The starting design was an 88-residue minibinder modelled against a polymer-forming cytoskeletal protein from Thermodesulfobacteriales. All structures and binding outcomes described here were computed, not measured.

Target sequence: MIFKRGGPEDINGYIGSGLKLEGKLSFPGKVRFEGEMQGELRGDFLIIGEKGRIVGEVEAKEIICAGEIEGRLRCQNLCLRKTARIRGEIFTDKLAVEEGARIEGQIKAVEEVQTPPLTGVKGAA

Starting design: NSKPETWRVKLDLKLTKAPPGSAHIVFLTKKGIEAYELRAGERITLEVDVLPGDLPIIIGDPEEELSKEERKEIKKLAKKNRKKAKKQ

Predicted starting complex, target first:
């Protein structure tokens, strides 16, 4: 678990426990998040640890979450570990949930139905 | 050059709480390793090209993620950059 350069499980960013952050964080690559944040978190692959807590918007291609997220999540693949707690809206194509995870709010599998219709409502199935 | 082999990282963050001891932001650029000490109440505004895969960006306690040698170097760099960070 100790970080070391050139390892096969390289991460590109690490936000440590005990921090509270407000604002926007956007960077590519794999990020492990163990802190507390209010605002927007964007990335490619987010690993949110048990101590991680985010209020606001989280967007990535993949999210593995063992912590707490309140607000809006957008991703393609979401994996919720047994300690995860999610409140709000989840927009994802795929969802894997370990026994013990808690979700309060709406979950939508979205790949095509995210934009509101400009010319009318389309109920395409 | 118009052929970047780096990742553009943008942070616009206010640090409202930090762990006891110290917190740092650490990252690798073409110029080398950069490190700054962070304190509660400080704003982090950073737009930088980092080299992926060599050293992650660390926001927090580097002792949790870095080798003993790397930690020594980070502390040295952070002391140097503390003067620059105090120019607010």
């Amino acid at each position: 678990m100790i970080f070391k350069r050139g390892g096969p499980e390289d991460i590109n960013g690490y936000i440590g426990s005990g921090l509270k952050l407000e604002g926007k964080l956007s960077f590519p690559g794999k990020v492990r998040f163990e802190g507390e944040m209010q605002g927007e978190l964007r990335g490619d692959f987010l690993i949110i640890g048990e101590k991680g807590r985010i209020v606001g918007e989280v967007e990535a291609k993949e999210i593995i979450c063992a912590g707490e997220i309140e607000g809006r999540l957008r991703c393609q693949n979401l994996c919720l570990r047994k300690t995860a707690r999610i409140r709000g809206e989840i927009f994802t194509d795929k969802l894997a949930v370990e026994e013990g995870a808690r979700i309060e709010g709406q979950i939508k599998a979205v790949e095509e139905v995210q934009t509101p219709p400009l010319t009318g409502v389309k109920g395409a199935a | 050059n118009s052929k970047p082999e780096t990742w553009r990282v943008k942070l616009d963050l206010k640090l409202t709480k930090a762990p006891p001891g110290s917190a740092h932001i650490v990252f690798l650029t073409k110029k080398g390793i950069e490190a700054y000490e962070l304190r509660a109440g400080e704003r982090i505004t950073l737009e930088v090209d980092v080299l992926p895969g060599d050293l992650p960006i660390i926001i927090g306690d580097p002792e949790e993620e870095l080798s003993k040698e790397e930690r020594k170097e980070i502390k040295k760099l952070a002391k140097k950059n503390r003067k620059k960070a105090k120019k607010q």

Two binder strands paired with the target through backbone hydrogen bonds. Strand 1 (W7 to K17) ran along target K20 to S26, and strand 5 (I57 and I59) along target N12 to G16. Binder V9, L11, L13 and L15 lay against a hydrophobic surface formed by target L19, L21, L25 and F27. Near the target's N-terminus, binder L55 touched F3 and binder E70 formed a salt bridge with R5.

Each round tested a substitution on the best design so far, termed the reference.

## Round 1: L11F

Predicted affinity after L11F stood about level with that of the reference, which was retained. The strand 1 leucine had rested on target L25, whereas phenylalanine met target F27, exchanging one hydrophobic contact for another. Elsewhere, binder P56 reached target R5, and binder E64 lost its hydrogen bond to target Y14.

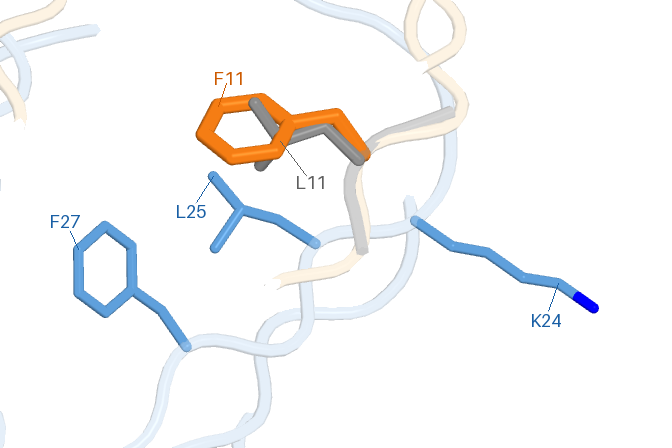
L11F is shown with the old side chain gray, the new one orange, and target K24, L25 and F27 blue. Only one of the repeated predictions is pictured each time, with dashes for its possible hydrogen bonds; only those that persist from model to model count as bonds in the text.

## Round 2: D12W

Applied to the reference, D12W was essentially binding-neutral in the model and was not kept. Tryptophan preserved strand 1's backbone hydrogen bond to target K24 and added contact with target G23, to no evident benefit.

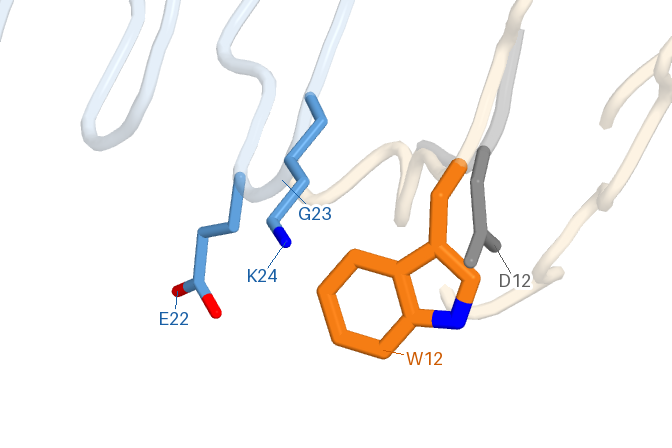
D12W is shown beside target E22, G23 and K24.

## Round 3: K17N

With K17N applied, predicted binding was enhanced, and the variant became the reference. At the end of strand 1, asparagine kept the backbone bond to target K20 but lacked lysine's packing against it. The bond from binder E64 to target Y14 also disappeared. Removing a positive charge near target K20 may have helped, although the contacts showed no gain.

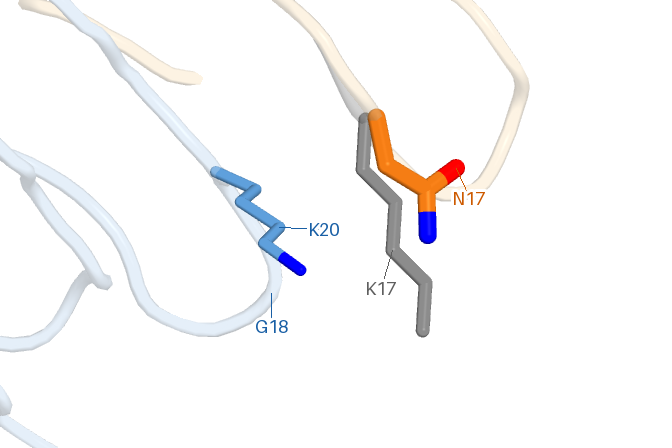
K17N is shown with target G18 and K20.

## Round 4: L15W

The prediction for L15W was worse binding, so leucine stayed. It had rested against target L21 from strand 1, whereas the tryptophan could not be placed reliably. The indole ring may be too bulky for this site.

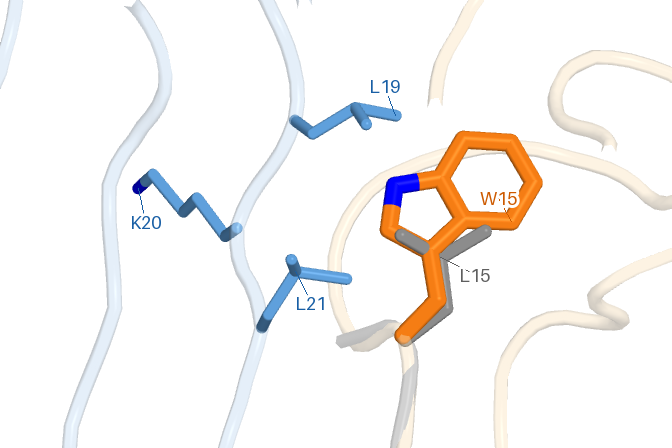
L15W is shown against target L19, K20 and L21.

## Round 5: N17E

With N17E, the binder was predicted to hold the target less tightly, and asparagine was retained. Glutamate kept the backbone bond to target K20 and added packing against it, but formed no salt bridge. An opposite charge near that lysine was apparently not enough to help.

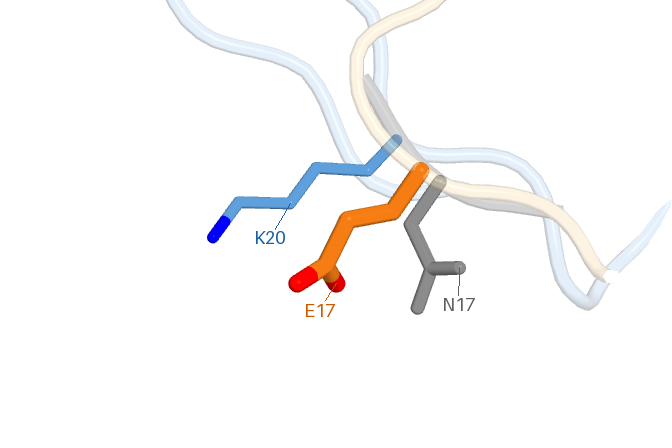
N17E is shown next to target K20.

## Round 6: A18V

With A18V in place, modelled binding was weaker than for the reference. The loop alanine had only grazed target G18 and L19. Valine settled against target L19, and binder T16 gained contact with target E22. These additions did not explain the decline, though the loop may accommodate a branched side chain poorly.

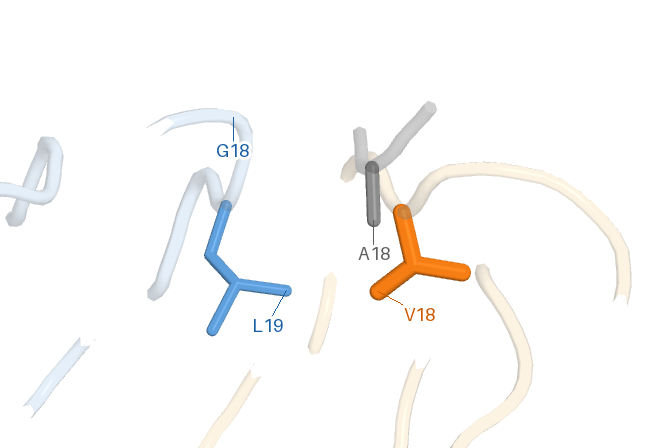
A18V is shown with target G18 and L19.

## Round 7: W7Q

Computed affinity after W7Q fell far below that of the reference. The strand 1 tryptophan had covered target N12, P28 and G29, while glutamine had no reliably modelled position. The broad aromatic face probably supplied packing that a smaller, polar side chain could not replace.

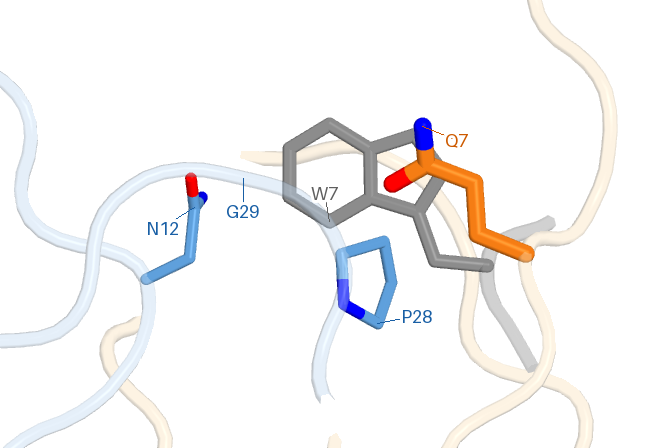
W7Q is shown against target N12, P28 and G29.

## Round 8: T16E

T16E was predicted to disfavor binding. Glutamate preserved strand 1's pairing with target K20 and leaned on that residue, but lost threonine's additional hydrogen bond to its backbone. It also brought negative charge close to target E22, and binder P19 lost contact with target G18. The missing bond and the repulsion were both plausible causes.

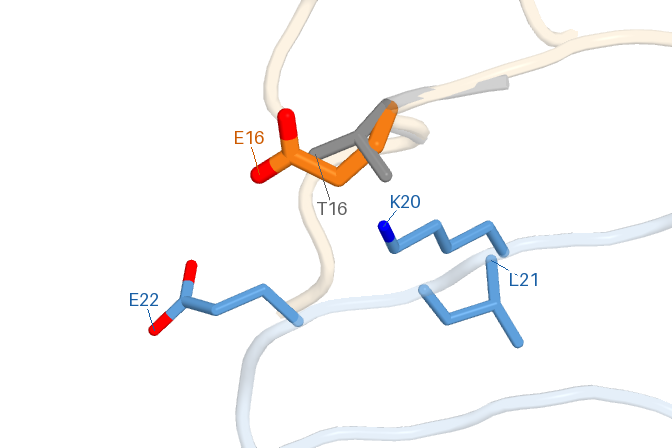
T16E is shown beside target K20, L21 and E22.

## Round 9: K14F

With K14F applied, expected binding was reduced. Both residues made the same strand 1 backbone bond to target E22, so the contacts offered no explanation. Lysine may have provided a longer-range attraction to that glutamate.

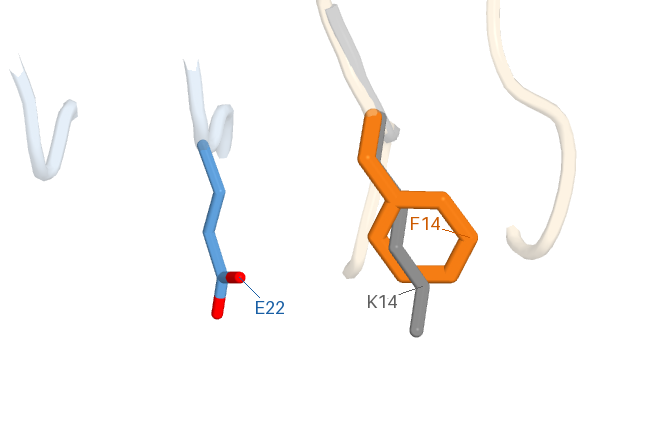
K14F is shown next to target E22.

## Round 10: L66F

The prediction for L66F was far better binding, and this variant became the reference. The loop leucine had contacted target F3, and phenylalanine engaged both F3 and R5 of the target. An aromatic ring can pack against another ring and against arginine's flat, charged group, which may account for the gain. Binder P19 lost contact with target G18.

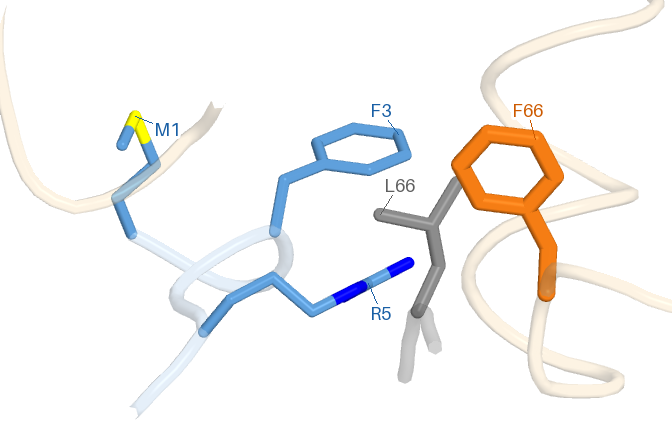
L66F is shown with target M1, F3 and R5.

## Round 11: N17S

With N17S, the binder appeared to bind less tightly in the model. Asparagine had no persistent target contact in this reference, whereas serine made the backbone bond to target K20, and binder P19 regained target G18. The contacts thus left the preference for asparagine unexplained; it might reflect local backbone shape.

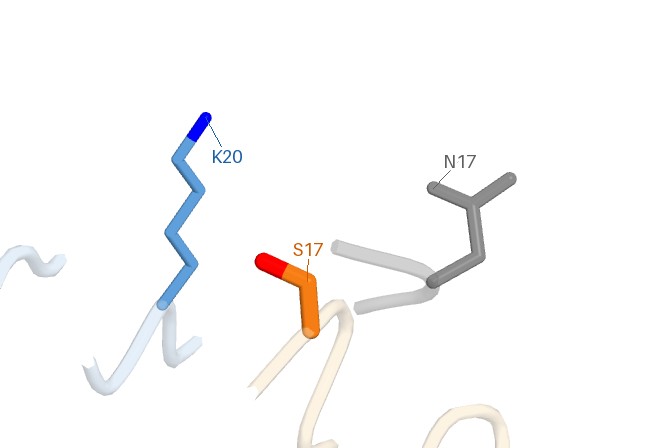
N17S is shown beside target K20.

## Round 12: E70R

With E70R in place, predicted binding was weaker than for the reference. The helix 1 glutamate had touched target F3 and formed a salt bridge with target R5. Arginine sustained neither interaction, consistent with a preference for negative charge opposite target R5.

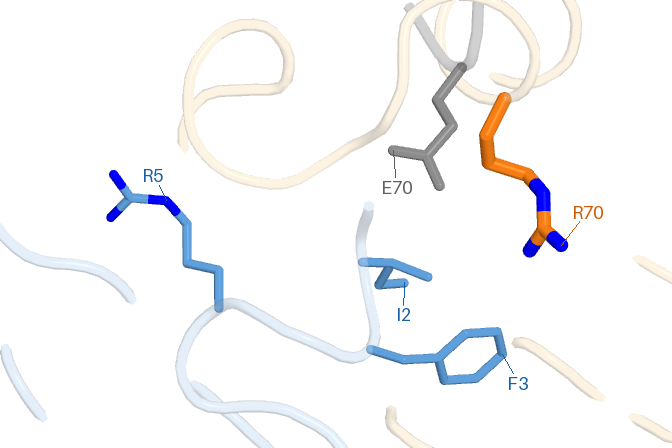
E70R is shown with target I2, F3 and R5.

## Round 13: K14H

Modelled affinity after K14H stood far below that of the reference. The backbone bond to target E22 persisted, and binder P19 regained target G18. Histidine is mostly uncharged and, like phenylalanine, may have forfeited attraction to target E22, but the contacts did not explain so large a loss.

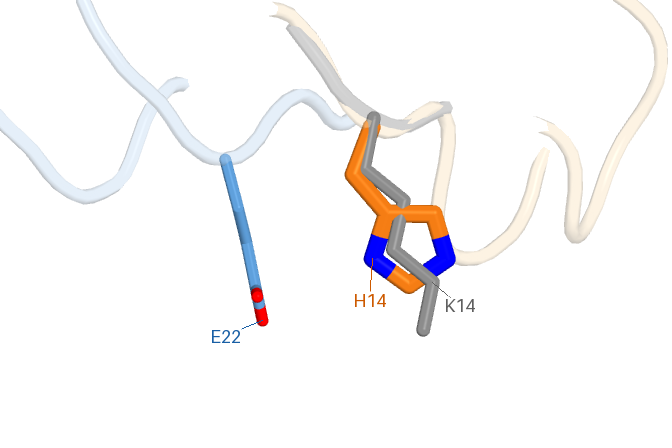
K14H is shown beside target E22.

## Round 14: A23P

A23P strongly disfavored binding in the prediction. Both residues contacted target L19 from strand 2, while binder I59 gained contact with target L25 and binder E70 with target I2. The cost more likely arose within the binder, since proline lacks a backbone amide hydrogen and tends to disrupt strands.

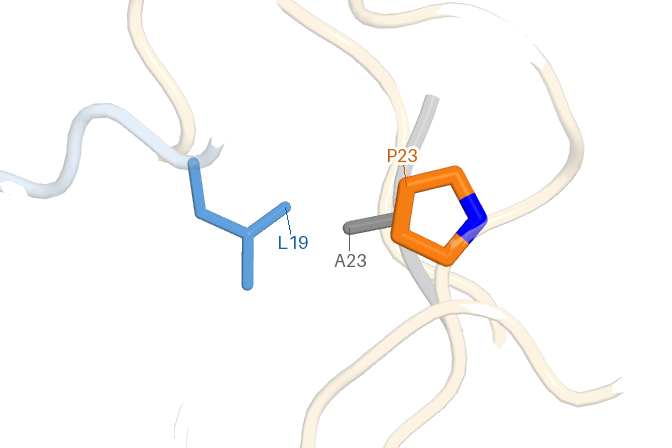
A23P is shown against target L19.

## Round 15: E73K

With E73K applied, computed binding was reduced. The helix 1 glutamate had lain against target F3, whereas lysine made no lasting target contact. The lost packing, and perhaps added positive charge near the target's basic N-terminal segment, could explain the result.

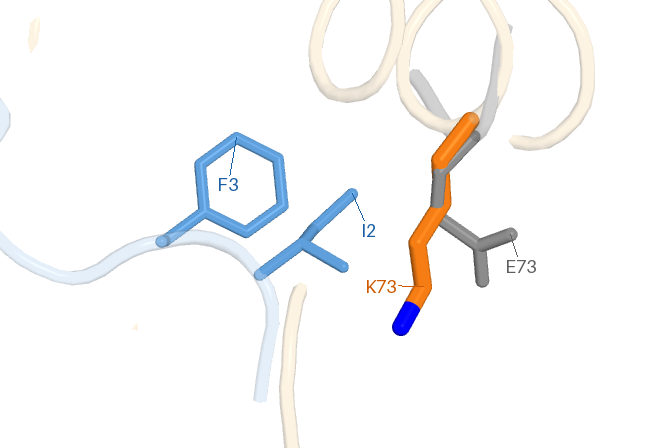
E73K is shown with target I2 and F3.

## Round 16: P20S

The prediction for P20S was better binding, and the substitution was carried into the reference. Neither loop residue consistently touched the target. However, binder P19, V26 and L55 gained contacts with target G18, F3 and R5, respectively. The benefit was probably indirect, with a less constrained loop letting other residues settle against the target.

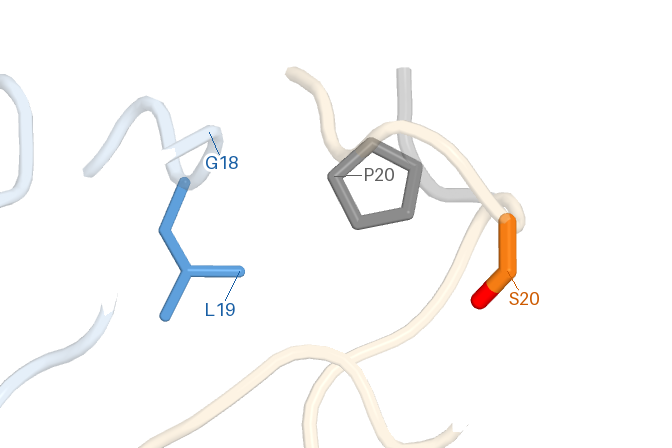
P20S is shown with target G18 and L19.

## Round 17: E69W

With E69W, the binder was predicted to bind about as tightly as before, and the reference was unchanged. The helix 1 glutamate had no stable target contact, while tryptophan reached target I2. Binder T16 also met target E22, and binder I58 met target F3, without a clear net benefit.

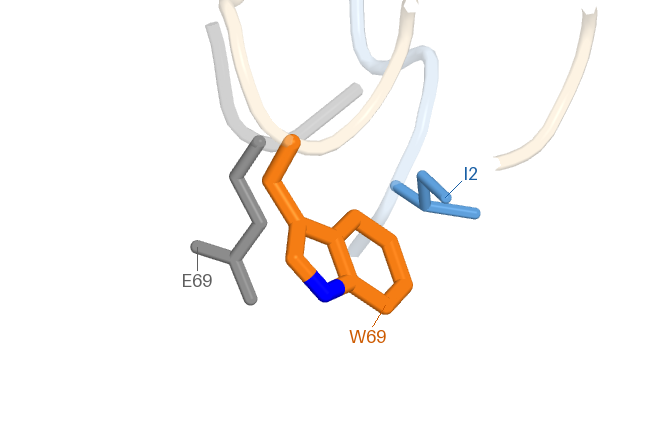
E69W is shown next to target I2.

## Round 18: D12N

With D12N in place, modelled binding was about the same as for the reference, and aspartate was kept. The backbone bond to target K24 remained, and binder I58 gained contact with target F3. Together with D12W, this suggested that the position contributed mainly through its backbone.

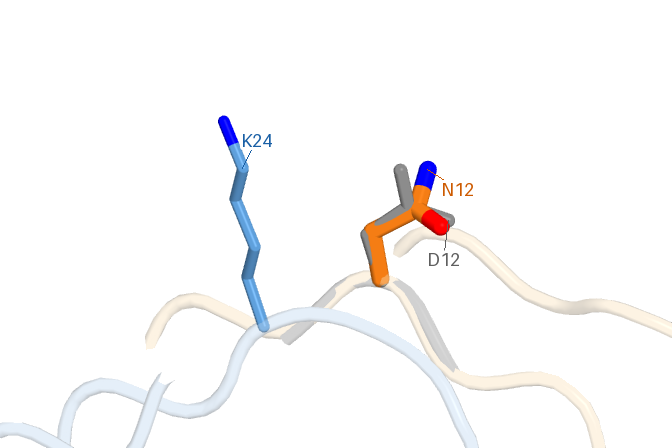
D12N is shown beside target K24.

## Final design and target preferences

The best design carried K17N, L66F and P20S. It was predicted to bind far better than the starting design, with a confidently modelled interface.

Final design: NSKPETWRVKLDLKLTNAPSGSAHIVFLTKKGIEAYELRAGERITLEVDVLPGDLPIIIGDPEEEFSKEERKEIKKLAKKNRKKAKKQ

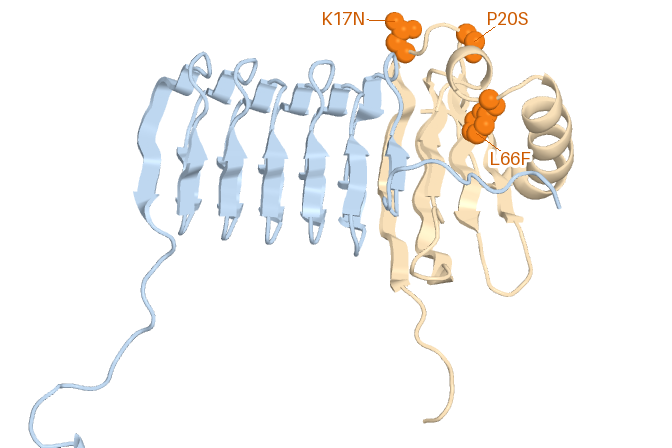
The final complex is shown with the target pale blue, the binder pale orange, and side chains that differ from the start as orange spheres.

The predictions favored a binder that paired strands 1 and 5 with the target backbone and covered the adjoining surface with hydrophobic side chains, including V9, L15, I57 and I59. Along binder strand 1, they favored tryptophan at 7, lysine at 14, leucine at 15, a hydrogen-bonding threonine at 16 and asparagine at 17. Positions 11 and 12 tolerated the alternatives tested. Target F3 and R5 were best served by an aromatic ring at binder position 66 and glutamates at 70 and 73. In the loop after strand 1, alanine at 18 and serine at 20 were preferred.

The changes most clearly to avoid, by prediction, were glutamine at binder position 7, histidine at 14 and proline at 23. Added bulk at 15 or 18, phenylalanine at 14, glutamate at 16 or 17, serine at 17 and positive charge at 70 or 73 were also unfavorable, even where they added contacts.